# Mutating an antibody Fv against a CdiI domain protein

The target, a CdiI C-terminal domain-containing protein from Actinomycetes: MDLIFWTVADYSRSWERALRELEASDNSTSCLISSITDPETANFIFCWPIYREGESVHVQNSIIFLDGLEEEFNPQEPWRYVEARSLVDEDGNQISEWSTTVSEVRRFRESIGGQ

The starting antibody Fv: VH: EVQLVQSGAEVKKPGASVKVSCKASGYNITESQMYWVRQAPGQGLEWIGEIHPKYGATNFNEKFKSRATLTVDTSTSTAYLELSSLRSEDTAVYYCARDWVPEYWGQGTLVTVSS VL: DIQMTQSPSSLSASVGDRVTITCKASQNFFLGAAWFQQKPGKAPKGLIYSPSNLFSGVPSRFSGSGSGTDFTLTISSLQPEDFATYYCQQYFAFLATFGQGTKVEIK

Folding the sequences together gives this model.
Amino acid sequence: MDLIFWTVADYSRSWERALRELEASDNSTSCLISSITDPETANFIFCWPIYREGESVHVQNSIIFLDGLEEEFNPQEPWRYVEARSLVDEDGNQISEWSTTVSEVRRFRESIGGQ
Amino acid sequence: EVQLVQSGAEVKKPGASVKVSCKASGYNITESQMYWVRQAPGQGLEWIGEIHPKYGATNFNEKFKSRATLTVDTSTSTAYLELSSLRSEDTAVYYCARDWVPEYWGQGTLVTVSS
Amino acid sequence: DIQMTQSPSSLSASVGDRVTITCKASQNFFLGAAWFQQKPGKAPKGLIYSPSNLFSGVPSRFSGSGSGTDFTLTISSLQPEDFATYYCQQYFAFLATFGQGTKVEIK
């Protein structure tokens, strides 16, 4: 976690917002920014794509490549840049994934509060 | 079977650099990130940084960011940690570990820094 | 960084005892705590993640529980091979933070 551009409070606010996206439907997708430097000079940021499937939540570890974007990166809506869930990459290699539940995600979101 | 095999022990003087290798087998090294952790004598575990091998992207504990370099050679399935400007407090066992919650660890590499 | 504080720092127990180790985080974090076992001269070994899921091949006498900032590792019936140091971990963002460890000694 880079703490020069964002404070811990900034990450927590961003995470609370991103976790609310999982409430949109039983098949929603979101993304937590796990480390960010100034998007105007950075090539990429680290993120955790999050995929809801019913009561299950699947989490991956990835990056958003900033130089390839058609428009300015919006750190308020990181889920806009997340690809559909896949268990294999374009070369056929397994993608590491960790799973939890919607109830555990709600508990965490409530604990960090929207302030 | 996943295995991480590290290079042998090193003895260094203050101000020198060390490069520790970690050879991965039993999986494609590009499938997951590689973590680096150290343990000073009689102390707990301290995270150094991570590398996402597919993109070469790195994140560091701020404490090490100016002195640590992480690389991966996918052709030899080997990850490297290089730590420069060594001091006596850098004496530790250095571990590589696979994945976000590191289930698999290398056997460790003792680096001793003495004047 | 999130501080992880383990209790106790060490304990002695007999084979067959129930052992409980606690970990308190300075703030909440994503995915709960993970737990690791380390024997002298060996690398750490993963036991539990999120905070109750066993890693593959881990004996069922190990269990994890907790939520928020308070997490517990339990060994239901201590075996001779369980003498080790145990660490909790959190992974808020990519900054993994470990507890200071709990040494379990067999009487």

The prefixes H: and L: mark the binder's heavy and light chains, and target residues have no prefix. Numbering runs sequentially along each chain, not by an antibody scheme.

The site is largely hydrophobic. Strands supply F44, F46, W48, V59, I63 and W98, while helices supply W15 and F108. Loops add polar residues such as D2, E90, N93 and S96.

Each mutant is compared with the running best, initially the starting Fv, and its mutations are kept only if it does better. All structures and binding changes here come from computation, not experiment.

## 1. L:F30K/L:L31I

In CDR-L1, L:F30 lies against L32, W48, I50, V59 and F108, while L:L31 only grazes T100. Computed binding goes down sharply, and the pair is dropped.

The mutant cannot be placed reliably on the target. A charged lysine among hydrophobic side chains is the likely problem, though the mutations are not tested apart.

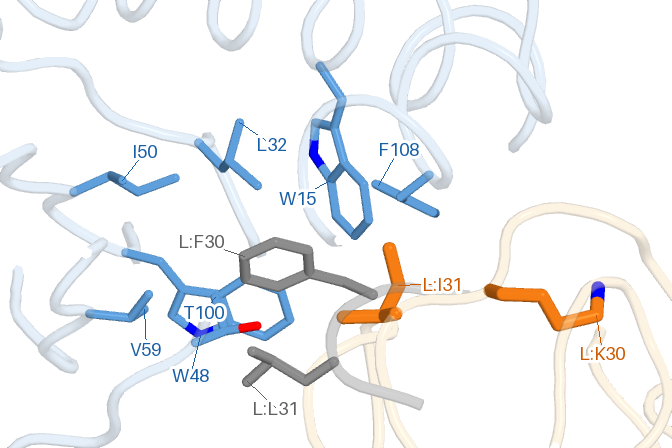
L:F30K/L:L31I overlaid on the earlier complex near W48, T100 and F108, with old side chains gray, new ones orange and target residues blue. In every panel, a dashed line is a polar contact in that particular model; the description keeps to bonds found in a majority of the models.

## 2. L:A93F

The small L:A93 in CDR-L3 touches M1 and S34. The mutant is predicted to bind better and becomes the running best.

The new ring meets W15, and the binder shifts. L:F29 gains W48 and F108, and the L:F30 backbone hydrogen-bonds to T100, while L:N28 leaves S111 and L:F30 leaves V59. The benefit may come from both the added aromatic surface and the reseating of CDR-L1.

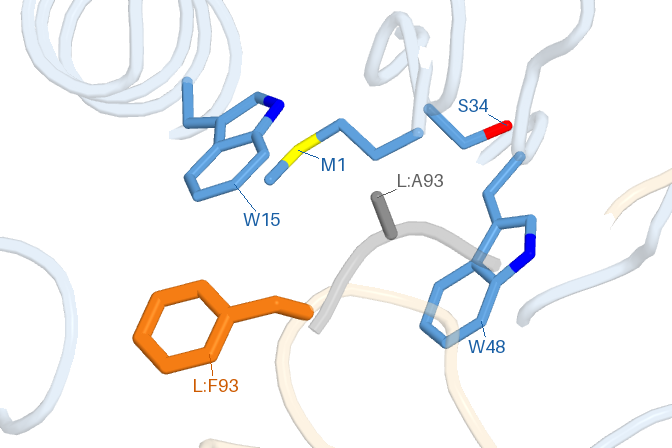
L:A93F with M1, W15, S34 and W48.

## 3. H:N59M/L:L31I

H:N59 in CDR-H2 only brushes M1, S35 and F46. L:L31 now rests against W48, V59, W98 and T100. The pair is predicted to be harmless but brings no gain, so the running best stands.

Methionine settles against F46, isoleucine keeps the leucine's partners except T100, and H:Y55 loses F44. Small gains and losses may cancel. This tolerance of isoleucine also points toward the lysine as the trouble in mutant 1.

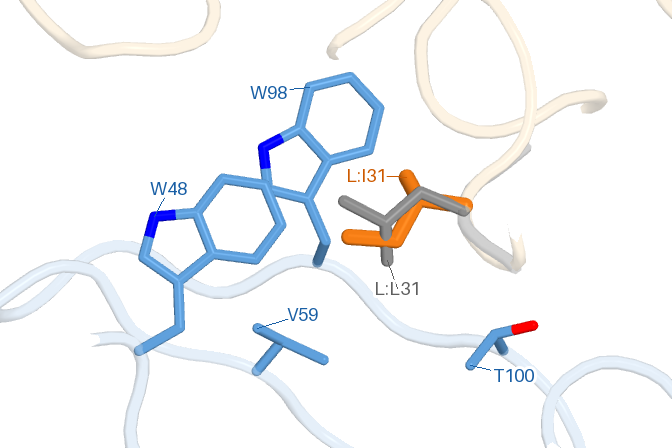
L:L31I with W48, V59, W98 and T100.

## 4. L:F30S

L:F30 nestles among L32, W48, V105 and F108, with its backbone bonded to T100. With serine, the Fv is predicted to bind worse, so phenylalanine stays.

Serine makes no lasting contact. L:F29 also loses W48 and L:L31 loses T100, although L:F94 gains I33. A small polar side chain probably cannot fill this hydrophobic pocket or hold the surrounding loop in place.

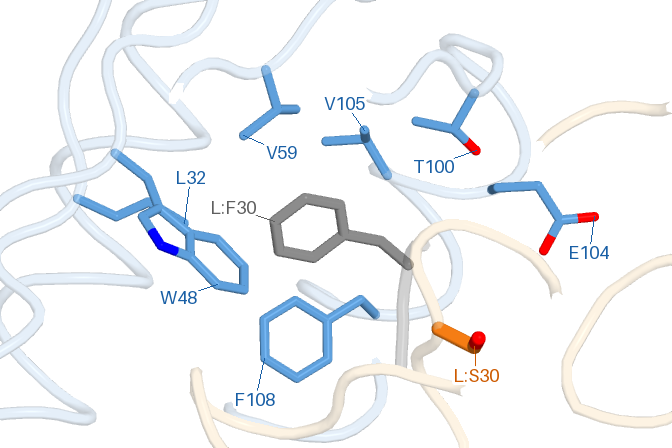
L:F30S with L32, W48, T100, V105 and F108.

## 5. L:S50H

L:S50 in CDR-L2 touches W98 and hydrogen-bonds to the S99 backbone. Computed binding is essentially unchanged, and serine is retained.

Histidine touches W98 and T100 but lacks the hydrogen bond. Nearby, L:F30 trades W48 for E104, and L:L31 loses T100. The new packing may roughly repay what is lost.

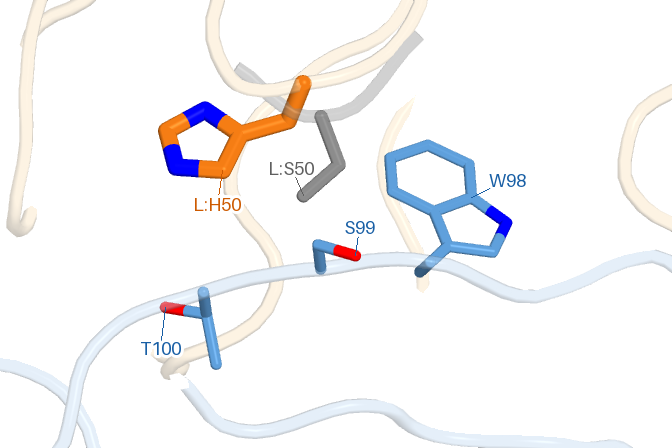
L:S50H with W98, S99 and T100.

## 6. H:E31L

H:E31 in CDR-H1 leans on N93. The mutation is predicted to be neither helpful nor harmful, and it is not kept.

Leucine lies along D89, E90 and D91 instead. Removing a negative charge near this acidic stretch might help, but a hydrocarbon side chain offers carboxylates little, which could explain the even result.

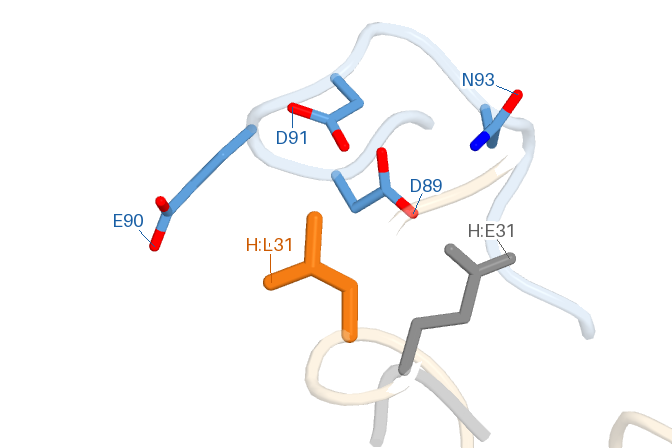
H:E31L with D89, E90, D91 and N93.

## 7. H:R98S/L:A34E

H:R98 in CDR-H3 has no persistent target contact, while L:A34 in CDR-L1 touches the target's W98. The pair is predicted to be very harmful and is discarded.

No dependable model of the complex emerges. Glutamate may bury a charge beside W98, or losing the arginine may unsettle CDR-H3. This mutant cannot distinguish the two.

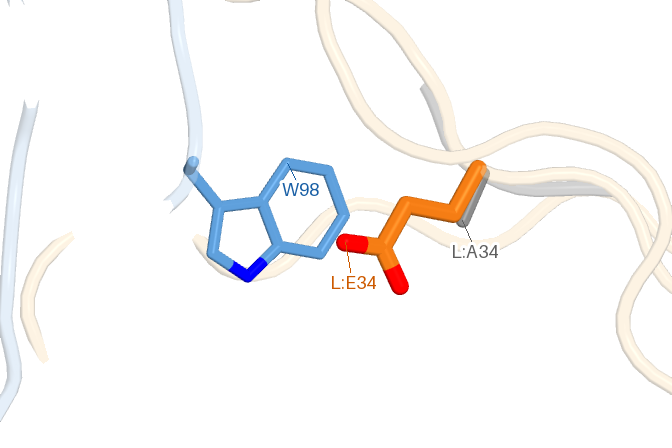
L:A34E overlaid on the earlier complex beside W98.

## 8. H:H52F/L:L31Q

H:H52 in CDR-H2 contacts F46, N61, S62 and I63, and L:L31 contacts W48, V59, W98 and T100. Computed binding goes up, and both mutations enter the running best.

Phenylalanine keeps the histidine's partners, whereas glutamine keeps only W98. L:F30 gains W98 and E104, and H:F60 forms a backbone hydrogen bond with M1. Meanwhile H:V101 and L:A34 leave W98, and H:Y55 leaves F44. A less polar ring plausibly suits F46 and I63, but either mutation could account for the gain.

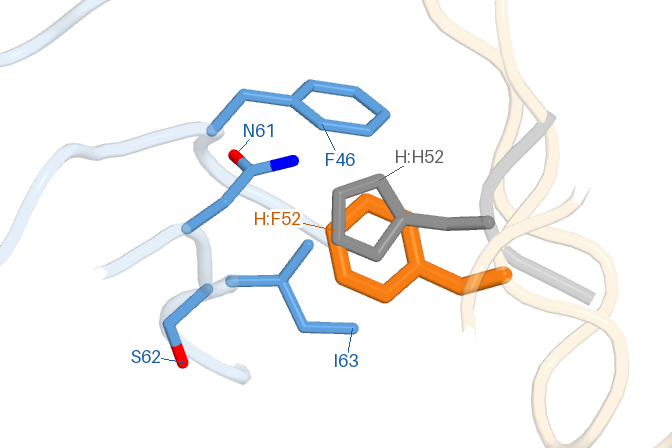
H:H52F with F46, N61, S62 and I63.

## 9. L:S50F

L:S50 still touches W98, and now both its side chain and its backbone hydrogen-bond to the S99 backbone. Phenylalanine here is predicted to be harmful, so the running best stands.

The ring keeps W98 but neither bond. The H:F60 bond to M1 and the H:W100 bond to S96 also vanish, although H:K54 gains a salt bridge with E90. Histidine gives up S99 harmlessly in mutant 5, so the cost here may reflect the wider disturbance or the changed background.

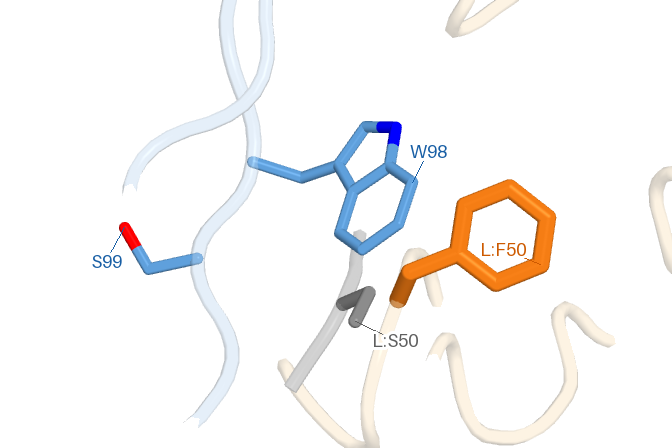
L:S50F with W98 and S99.

## 10. L:F30Y/L:F93I

L:F30 contacts L32, W48, W98, E104, V105 and F108 and bonds to T100, while L:F93 rests on W15. This mutant is predicted to bind far worse and is set aside.

Tyrosine retains only E104 and F108, and its neighbors L:F29 and L:Q31 lose W48 and W98, respectively. Isoleucine keeps W15 and adds W48 and F108. The pattern suggests that the pocket cannot accommodate tyrosine's hydroxyl, though the isoleucine may contribute too.

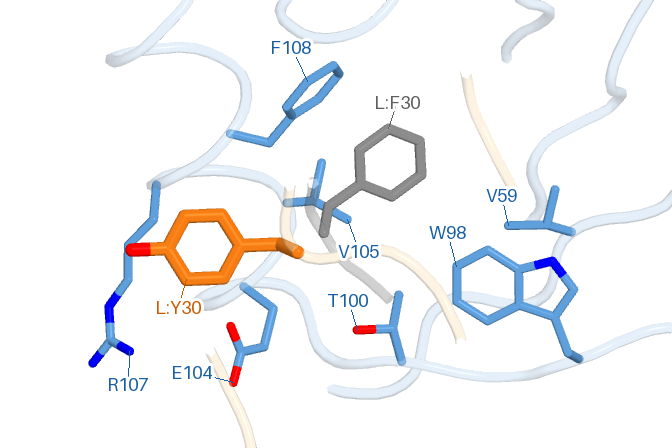
L:F30Y with W98, T100, E104, V105 and F108.

## 11. H:W100P

H:W100 in CDR-H3 spreads across W48, V59, Q60, N61 and W98 and hydrogen-bonds to the S96 backbone. Computed binding goes down steeply, and tryptophan stays.

The mutant's position on the target is too uncertain to assign contacts. Proline has neither the indole's broad face nor its hydrogen-bond donor, and it restricts the backbone, so it probably removes an anchor and may distort the loop.

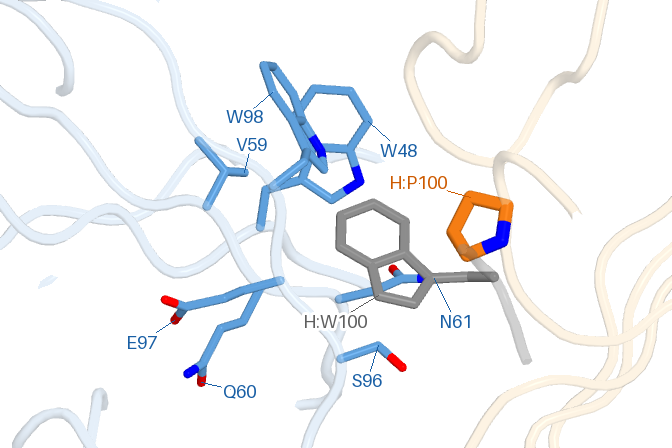
H:W100P with W48, V59, N61, S96 and W98.

## 12. H:T58A

H:T58 in CDR-H2 makes only glancing contact with F46. The mutation is predicted to be helpful and joins the running best.

Alanine is just as marginal a partner for F46, so the contacts do not explain the improvement.

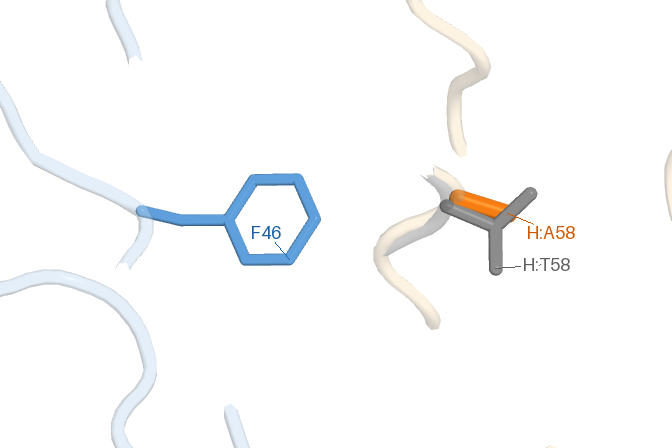
H:T58A beside F46.

## 13. H:A57L/L:F94G

H:A57 in CDR-H2 touches F44 and F46, and L:F94 in CDR-L3 touches W15, L32, S34 and W48. The Fv is predicted to bind better, and both mutations are carried forward.

Leucine keeps F44 and F46 and extends to I63 and F65. Glycine hardly reaches the target, but L:F29 and L:F30 gain W15, and L:F30 also gains L19. H:N59 loses a hydrogen bond to S35. Leucine may cover its hydrophobic patch more fully while glycine makes room for CDR-L1, but their separate effects are unknown.

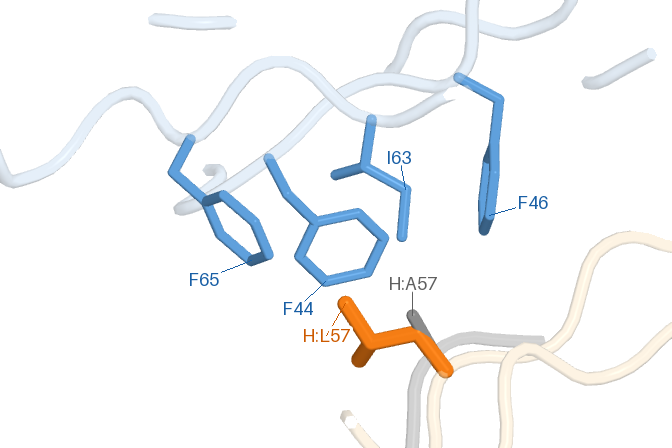
H:A57L with F44, F46, I63 and F65.

## 14. L:Y91K

L:Y91 in CDR-L3 sits against W48. Lysine is predicted to be strongly harmful and is not adopted.

It finds no stable partner, and the Fv docks differently. Exchanging an aromatic ring for a charge beside W48 probably makes the earlier arrangement unfavorable.

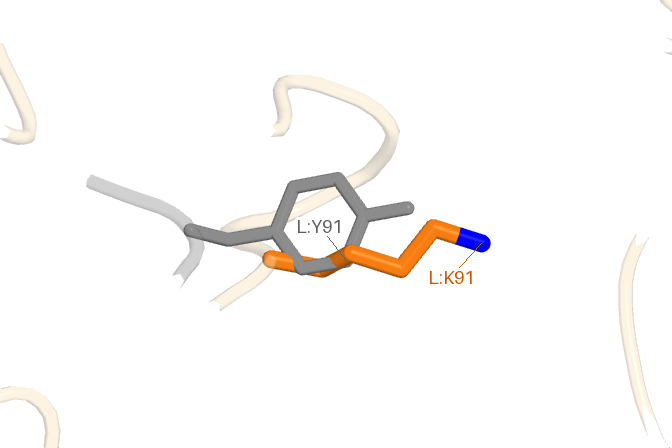
L:Y91K with the old binder overlaid on the new arrangement and no target residue near enough to draw.

## 15. H:Q33N/H:V101K

H:Q33 in CDR-H1 hydrogen-bonds to the N61 backbone, and H:V101 in CDR-H3 touches S96. Computed binding goes down by a wide margin, leaving the running best unchanged.

The Fv sits differently, with asparagine bonded to E104 and lysine lacking a consistent contact. The shorter amide may fail to reach N61, or the lysine may not fit where valine does. Neither mutation can be singled out.

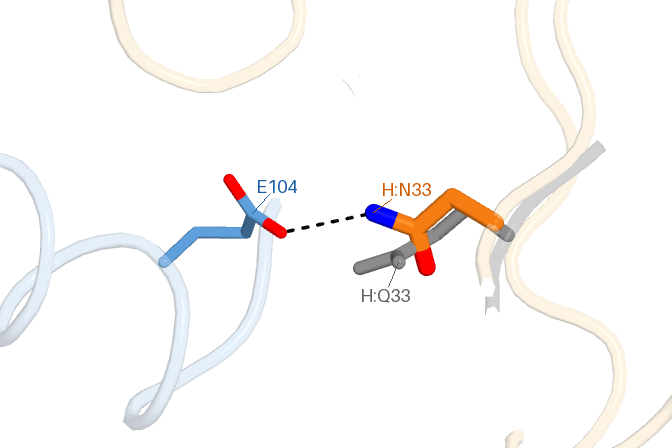
H:Q33N near E104, with the old binder overlaid on the new arrangement.

## The final design

The overall best is mutant 13, which carries H:H52F/H:A57L/H:T58A and L:L31Q/L:A93F/L:F94G. It is predicted to bind far better than the starting Fv, and its interface is modelled with confidence.

Its sequence: VH: EVQLVQSGAEVKKPGASVKVSCKASGYNITESQMYWVRQAPGQGLEWIGEIFPKYGLANFNEKFKSRATLTVDTSTSTAYLELSSLRSEDTAVYYCARDWVPEYWGQGTLVTVSS VL: DIQMTQSPSSLSASVGDRVTITCKASQNFFQGAAWFQQKPGKAPKGLIYSPSNLFSGVPSRFSGSGSGTDFTLTISSLQPEDFATYYCQQYFFGLATFGQGTKVEIK

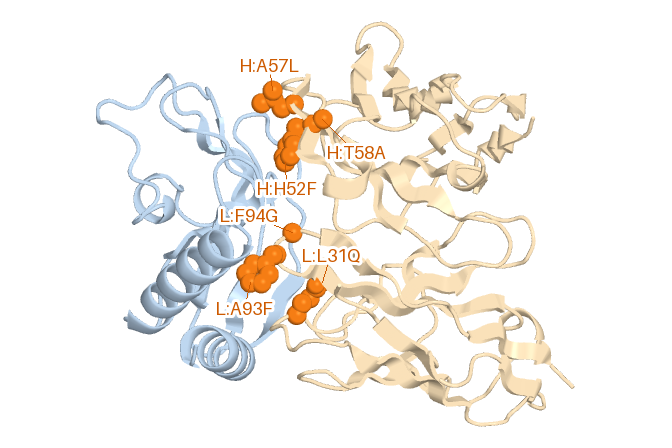
The whole final complex, with the target pale blue, the binder pale orange and side chains that differ from the start as orange spheres.

## What this target wants from a binder

The predictions favor aromatic anchors around W48, W98 and F108. The clearest cases are phenylalanine at L:30, in the pocket lined by L32, V105 and F108, and tryptophan at H:100, spanning W48 and W98. They also favor tyrosine at L:91 against W48 and phenylalanine at L:93 against W15.

On the patch around F46 and I63, the favored design uses hydrophobic side chains, phenylalanine at H:52 and leucine at H:57, although each is tested only alongside a light-chain mutation. Alanine is preferred to threonine at H:58 for no evident reason.

Polar contacts complete the modelled interface. Serine at L:50 bonds to S99, H:Q33 and H:E50 bond to N61, and H:D99 bonds to S96. H:K54 pairs with E90 and D91, and H:K65 with D2, though the value of these salt bridges is untested.

The predictions argue against serine at L:30, proline at H:100, phenylalanine at L:50 and lysine at L:91. Less directly, the paired mutations caution against tyrosine at L:30 and against new charges near the aromatic center, at L:30, L:34 or H:101.